# Nanobody edits against a Caldilineaceae NIPSNAP domain-containing protein

Target sequence: MYINRRTFSTRIGRGEDAVSILKTGAKRLGWKPIYRILTSHFGTFGEVQLELEFETLADYEQFWADFDAAPETAGIMAQWLETVQEGGTNELWEVA

Starting nanobody (VHH): EVQLVESGGGLVQAGGSLRLSCVASGIDVSKKVLAWYRQPPGNERDWVATIYQEIISYADSVKGRFTVSRDNAKNTLYLQMNSLEPEDTATYYCWDYVRDIWGQGTLVTVSS

A model of the two together, with the target as the first chain:
Amino acid sequence: MYINRRTFSTRIGRGEDAVSILKTGAKRLGWKPIYRILTSHFGTFGEVQLELEFETLADYEQFWADFDAAPETAGIMAQWLETVQEGGTNELWEVA
Amino acid sequence: EVQLVESGGGLVQAGGSLRLSCVASGIDVSKKVLAWYRQPPGNERDWVATIYQEIISYADSVKGRFTVSRDNAKNTLYLQMNSLEPEDTATYYCWDYVRDIWGQGTLVTVSS
């Protein structure tokens, strides 16, 4: 079991937009892995985290390859890049 | 398999110029979100610039001095670095945002 956690800093006033883009994108693309979207309640302002669960590393790699190849992705990424700041982090954790 | 290979790093004096290349395979550079990062000695990687289609963004510290471009026929991303300062000394990396794939890096040393 692996948890992929991507962390993003939203541009000022765009936190709700970032969450909406993720929810709408996941629905449009029919995401099969269990995922969750987290916003900071106490901590760094304007952060959004996306967590996805994968059984194997191969499932992780294939999921992002499929996202990258999907026709819808160009539109999603265009909106996304207007909403979040550059950078962020990508983590992959193995459940012990 | 996706691979990114940086080249063009070296030693240059302050005020000088250098052009870095990132040759990609397994992806089409014209269709992906790609970025340049740099890691100064003993420090974390810092964002330098991002390119997606016609949209290019720069870190404030390099804006006006660095220019990103690409050659789609060669599937290559470029970073033109002008007016180099000692603070620009770092290993420079090319990065695929979605796939989270990094090149091996190319070292740039700017001497005073």

The site on this NIPSNAP domain-containing protein was largely helical, formed by target residues W64, A65, F67, D68, A69, T73, A74, M77, A78, W80 and L81. Strands contributed R6, F8 and N90, and loops added V84, E86 and G87. The starting binder reached it through CDR1 (K32, V33), CDR2 (T50, Y52), CDR3 (Y97 to D100) and framework W47. Numbering is sequential along each chain and follows no antibody scheme.

All structures and binding effects here were computed, not measured. Each mutant was made from and compared with the parent, meaning the best design up to that point.

## 1. Y97T

Predicted binding to the target dropped sharply with Y97T. In the parent, this CDR3 tyrosine lay against target M77 and W80 and hydrogen-bonded to W80. The mutant could not be placed on the target with confidence. Threonine keeps a hydroxyl but probably lacks the reach and ring surface to do either job. Y97 stayed.

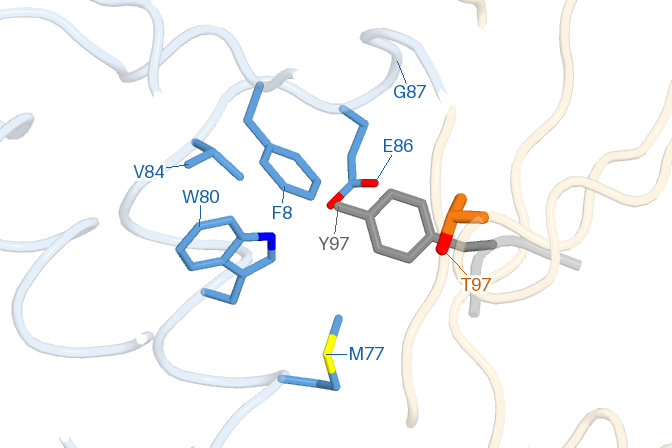
Y97T near target M77 and W80, with the old side chain in gray, the new one in orange and target residues in blue. Throughout, dashed lines are the polar contacts of just the one model drawn; only those that persist from model to model count as bonds in the text.

## 2. D96N

After D96N, the binder was predicted to bind much more tightly. D96 in CDR3 had made no persistent contact, and N96 only grazed target D68. So faint a contact hardly explains the gain. More likely, swapping a carboxylate for a neutral amide of similar shape relieved repulsion from the acidic D68. This mutant became the parent.

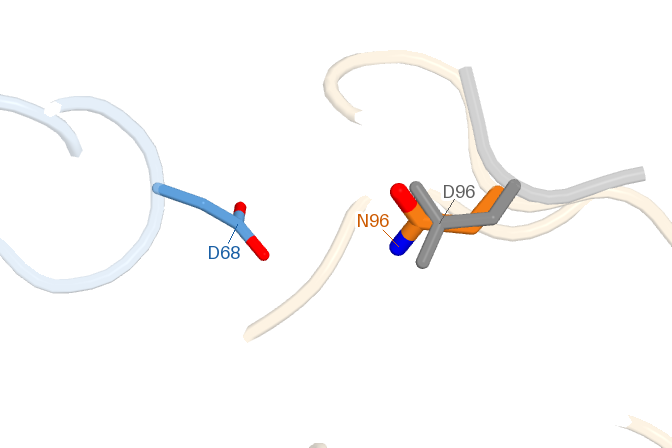
D96N beside target D68.

## 3. Y52M

Y52M boosted predicted affinity for the target. The CDR2 tyrosine had hydrogen-bonded to the backbone of target A74 and rested against M77, A78 and L81. Methionine gave up that bond and lay against target A74, M77 and L81. A flexible nonpolar chain may fit this hydrophobic helical surface better than a rigid ring. The edit was carried forward.

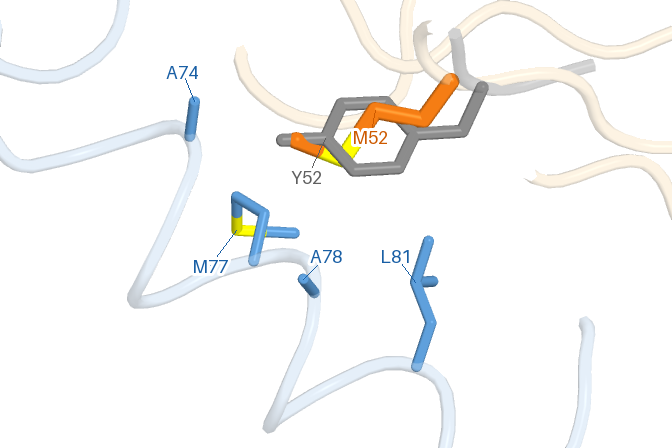
Y52M with target A74, M77, A78 and L81.

## 4. V98P

The V98P mutant's computed affinity decreased steeply. V98 in CDR3 had nestled against target F67, D68 and M77 while its backbone hydrogen-bonded to target R6. No reliable binding arrangement emerged for the mutant. Proline restricts backbone geometry and has no amide hydrogen, so it may have distorted this stretch of the loop. The parent was retained.

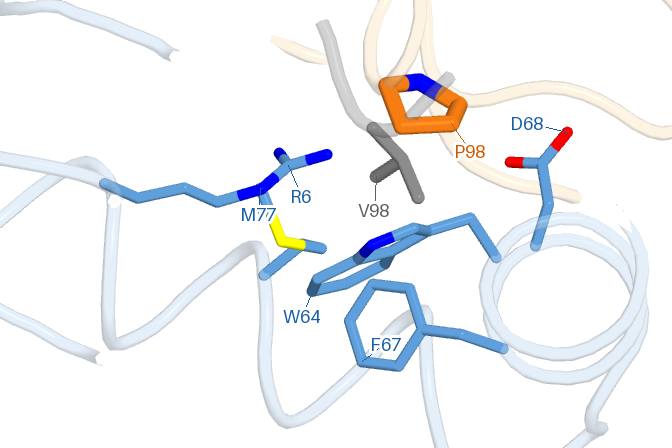
V98P among target R6, W64, F67, D68 and M77.

## 5. V33S

V33S was predicted to be strongly detrimental. The CDR1 valine had sat against target M77 and L81, which serine only brushed. Binder Q53 picked up contact with target A74, but that evidently did not compensate. A small polar side chain probably left the hydrophobic patch poorly covered, and V33 was kept.

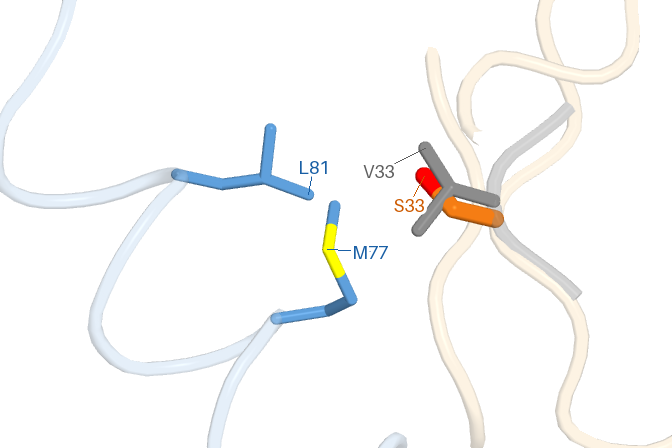
V33S facing target M77 and L81.

## 6. K32N

Modelled binding stayed about level with K32N. In the parent, this CDR1 lysine leaned on target D68 and hydrogen-bonded to its backbone. Asparagine also formed a hydrogen bond to D68, which suggests that a neutral polar partner was enough here. With no clear gain, the edit was not adopted.

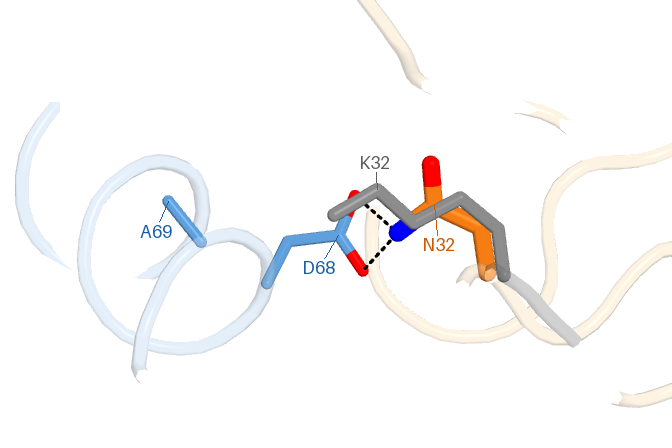
K32N next to target D68 and A69.

## 7. R99H

After R99H, the binder was expected to bind far more loosely. R99 in CDR3 had stretched along target W64, A65 and D68, whereas the mutant's position on the target was uncertain. Histidine is shorter, stiffer and mostly uncharged, so it probably matched neither arginine's reach nor its attraction to an acidic surface. R99 remained.

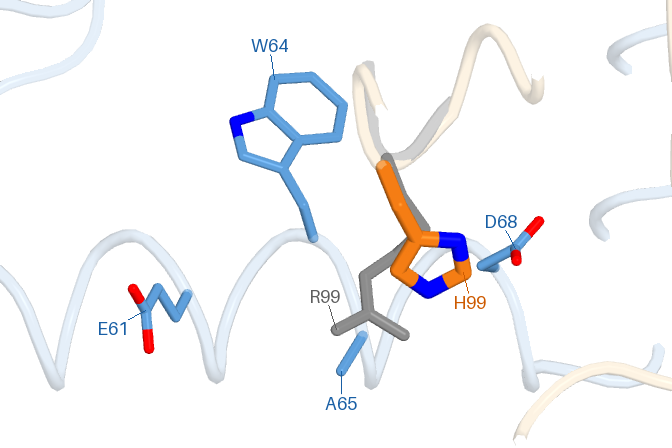
R99H, laid onto the parent's pose, with target E61, W64, A65 and D68.

## 8. N96S

N96S left predicted affinity essentially unchanged. The binder's N96 had been only marginally in contact with target D68, and serine made no lasting contact at all. That two neutral residues performed alike supports the inference that D96N helped mainly by removing a negative charge. The parent kept N96.

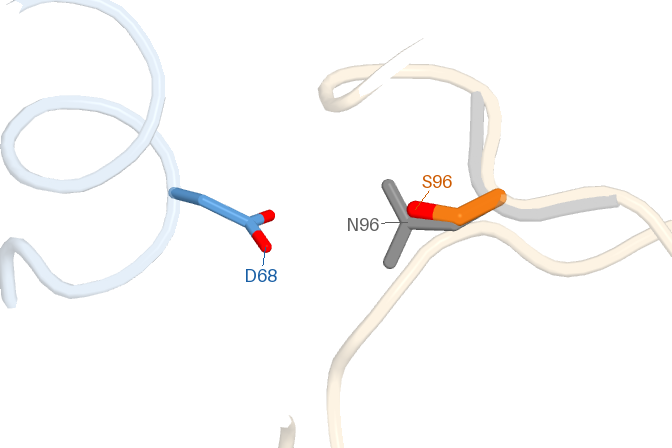
N96S near target D68.

## 9. V98I

The V98I mutant's predicted affinity increased. Isoleucine preserved valine's backbone hydrogen bond to target R6 and its contacts with F67, D68 and M77. Elsewhere, binder N96 gained a hydrogen bond to target D68, while binder M52 lost contact with target L81 and binder R99 with target W64.

The extra carbon may have filled the space more snugly while preserving valine's branched, nonpolar character, though the new hydrogen bond could also have contributed. This mutant became the parent.

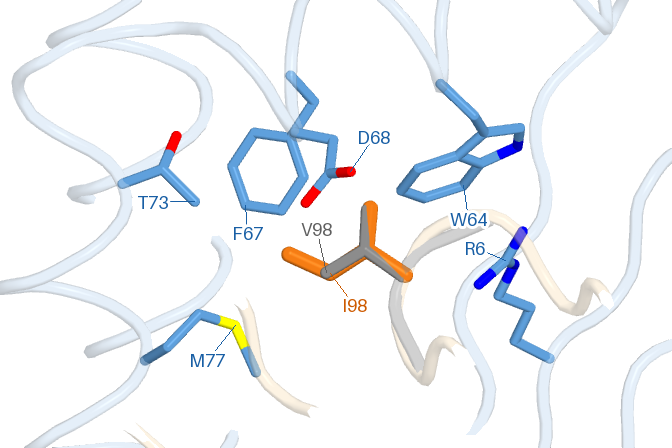
V98I among target R6, W64, F67, D68, T73 and M77.

## 10. I98Q

I98Q was computed to be highly detrimental. The parent's I98 had sat against target F67, D68 and M77, with its backbone bonded to R6, but the mutant yielded no dependable model of the complex. A polar amide is probably costly to bury beside phenylalanine and methionine. The edit was dropped.

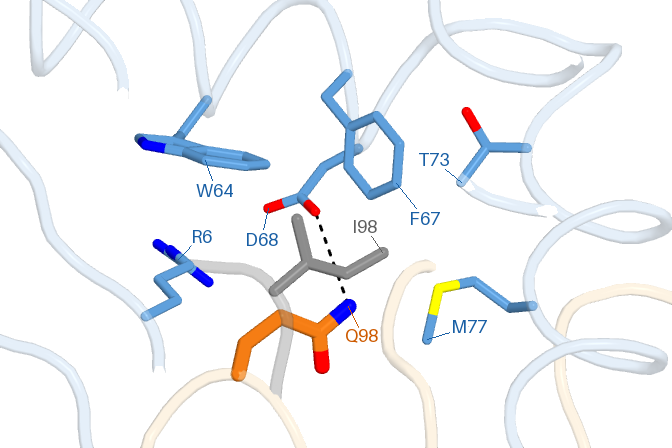
I98Q with target R6, F67, D68 and M77.

## 11. R99F

Predicted binding fell heavily with R99F. Phenylalanine kept arginine's contacts with target A65 and D68 and added W64. However, binder N96 lost its hydrogen bond to target D68, and binder I98 lost contact with target M77. The ring may have nudged CDR3 out of place, and it also removed a positive charge near D68. The parent stood.

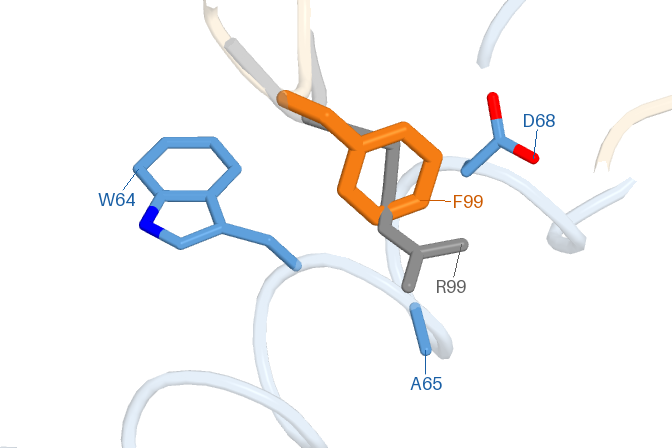
R99F against target W64, A65 and D68.

## 12. R99Y

After R99Y, the binder was predicted to bind much more weakly. Arginine had lain along target A65 and D68, while the tyrosine mutant had no well-defined placement. Histidine, phenylalanine and tyrosine had all fared badly here, suggesting a need for arginine's flexibility, its charge or both. R99 was retained.

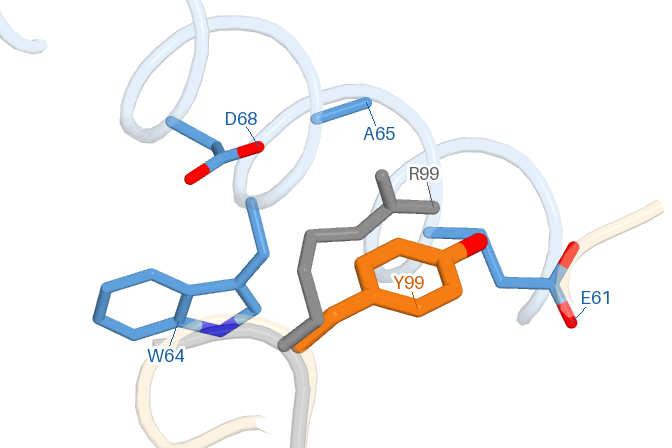
R99Y near target E61, W64, A65 and D68.

## 13. I98H

I98H severely compromised expected affinity. Isoleucine had fitted against target F67, D68 and M77, and with histidine the way the chains met could not be predicted reliably. A flat, polar ring presumably suited this largely nonpolar spot no better than glutamine had. The parent did not change.

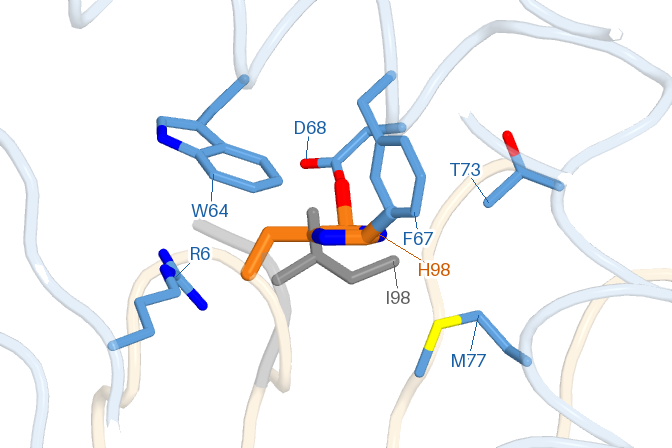
I98H with target R6, F67, D68 and M77.

## 14. D100L

The D100L mutant's modelled affinity decreased greatly. D100 in CDR3 had both touched and hydrogen-bonded to target N90. Leucine contacted target N90 and R6, but its side chain cannot hydrogen-bond and offers no negative charge to the nearby arginine. This strand region appeared to prefer a polar partner, and D100 stayed.

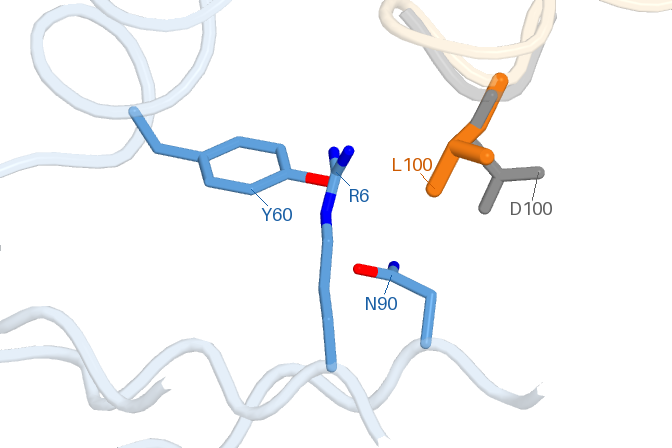
D100L beside target R6, Y60 and N90.

## 15. I98A

I98A was predicted to do substantial harm. Alanine kept the backbone hydrogen bond to target R6 and still touched F67 and D68, but no longer reached M77. Binder Y97 gained a backbone hydrogen bond to target R6, and binder I55 lost contact with target A78. Backbone bonding apparently could not make up for the missing nonpolar bulk. I98 was kept.

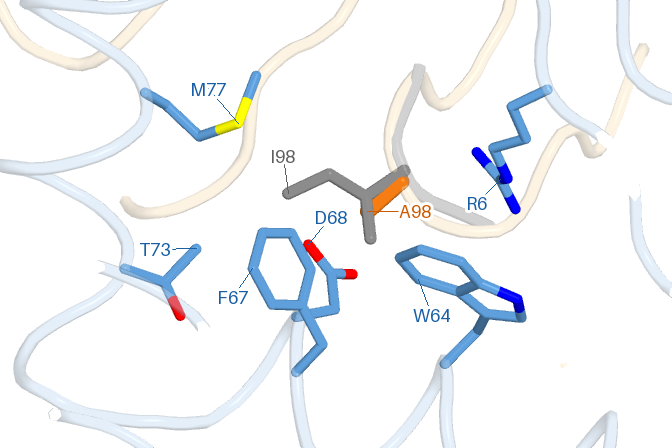
I98A among target R6, F67, D68 and M77.

## 16. Y97F

Computed binding dropped markedly with Y97F. Phenylalanine still lay against target M77 and W80 and added F8, but the hydrogen bond to W80 was gone. Binder K32 gained a salt bridge with target D68, while binder N96 lost its hydrogen bond to that residue and binder I55 lost contact with target A78.

Since only a hydroxyl was removed, that group probably mattered both for its bond and for positioning the loop. The edit was not carried forward.

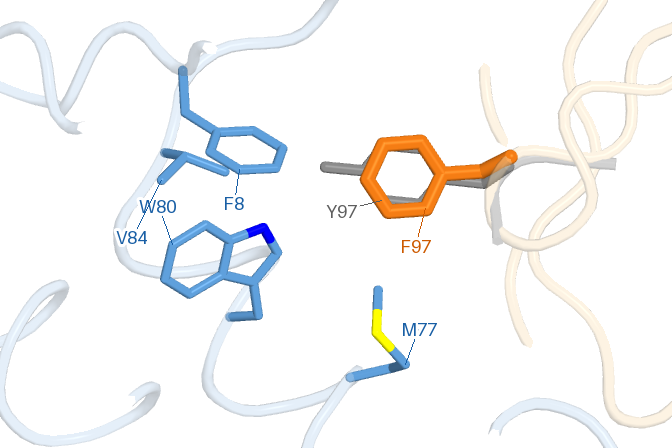
Y97F with target F8, M77, W80 and V84.

## 17. Y97I

After Y97I, the binder was expected to bind more loosely. Isoleucine gave up tyrosine's contacts with target M77 and W80 and only skimmed R6. Binder Q53 gained contact with target A74, but binder K32 lost its hydrogen bond to the backbone of target D68. Binder V33 and I55 also came away from target L81 and A78, respectively.

Hydrophobicity alone did not seem to replace tyrosine, although the contacts do not explain why this loss was milder than with phenylalanine. The parent was kept.

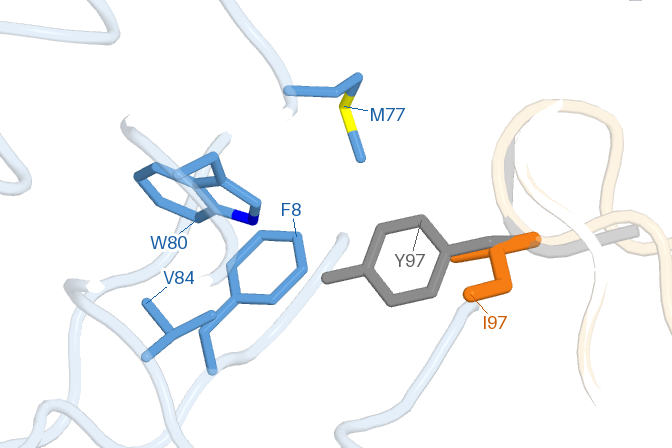
Y97I with target F8, M77, W80 and V84.

## The best design

The best design was Y52M+D96N+V98I. It was predicted to bind far better than the starting nanobody, and its interface was modelled with confidence.

Final sequence: EVQLVESGGGLVQAGGSLRLSCVASGIDVSKKVLAWYRQPPGNERDWVATIMQEIISYADSVKGRFTVSRDNAKNTLYLQMNSLEPEDTATYYCWNYIRDIWGQGTLVTVSS

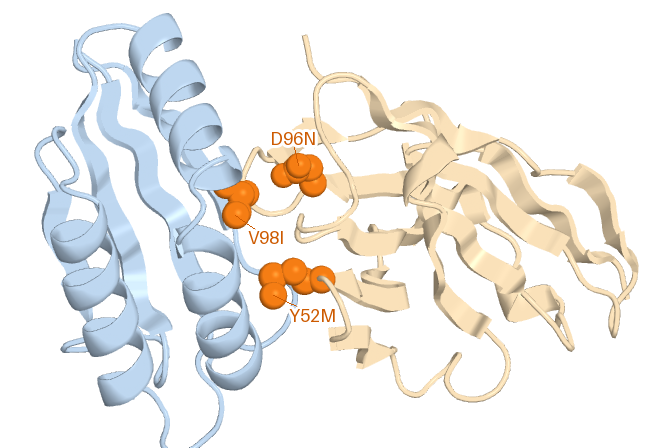
The whole final complex, with the target in pale blue, the binder in pale orange and the side chains that differ from the start as orange spheres.

## What this target wants from a binder

The predictions favored an interface carried by CDR3 positions 97 to 100. Position 97 did best as tyrosine, with a ring against target M77 and W80 and a hydrogen bond to W80. Position 98 wanted a branched nonpolar side chain against target F67 and M77, isoleucine more than valine, with its backbone bonded to target R6. Flexible, positive R99 suited target A65 and D68, and polar D100 suited target N90.

Around that core, the models preferred nonpolar cover for the target's A74 to L81 surface, supplied by binder V33 and M52, with I55 also in contact. Near target D68, binder position 96 did well as neutral asparagine or serine, and position 32 accepted lysine or asparagine. Binder W47 and T50 met target E86 but were never varied.

The predictions argued against a negative charge at binder position 96, loss of the tyrosine or just its hydroxyl at 97, and proline, alanine or polar side chains at 98. They also disfavored the rings tried at 99, leucine at 100 and serine at 33, even where such edits brought new contacts.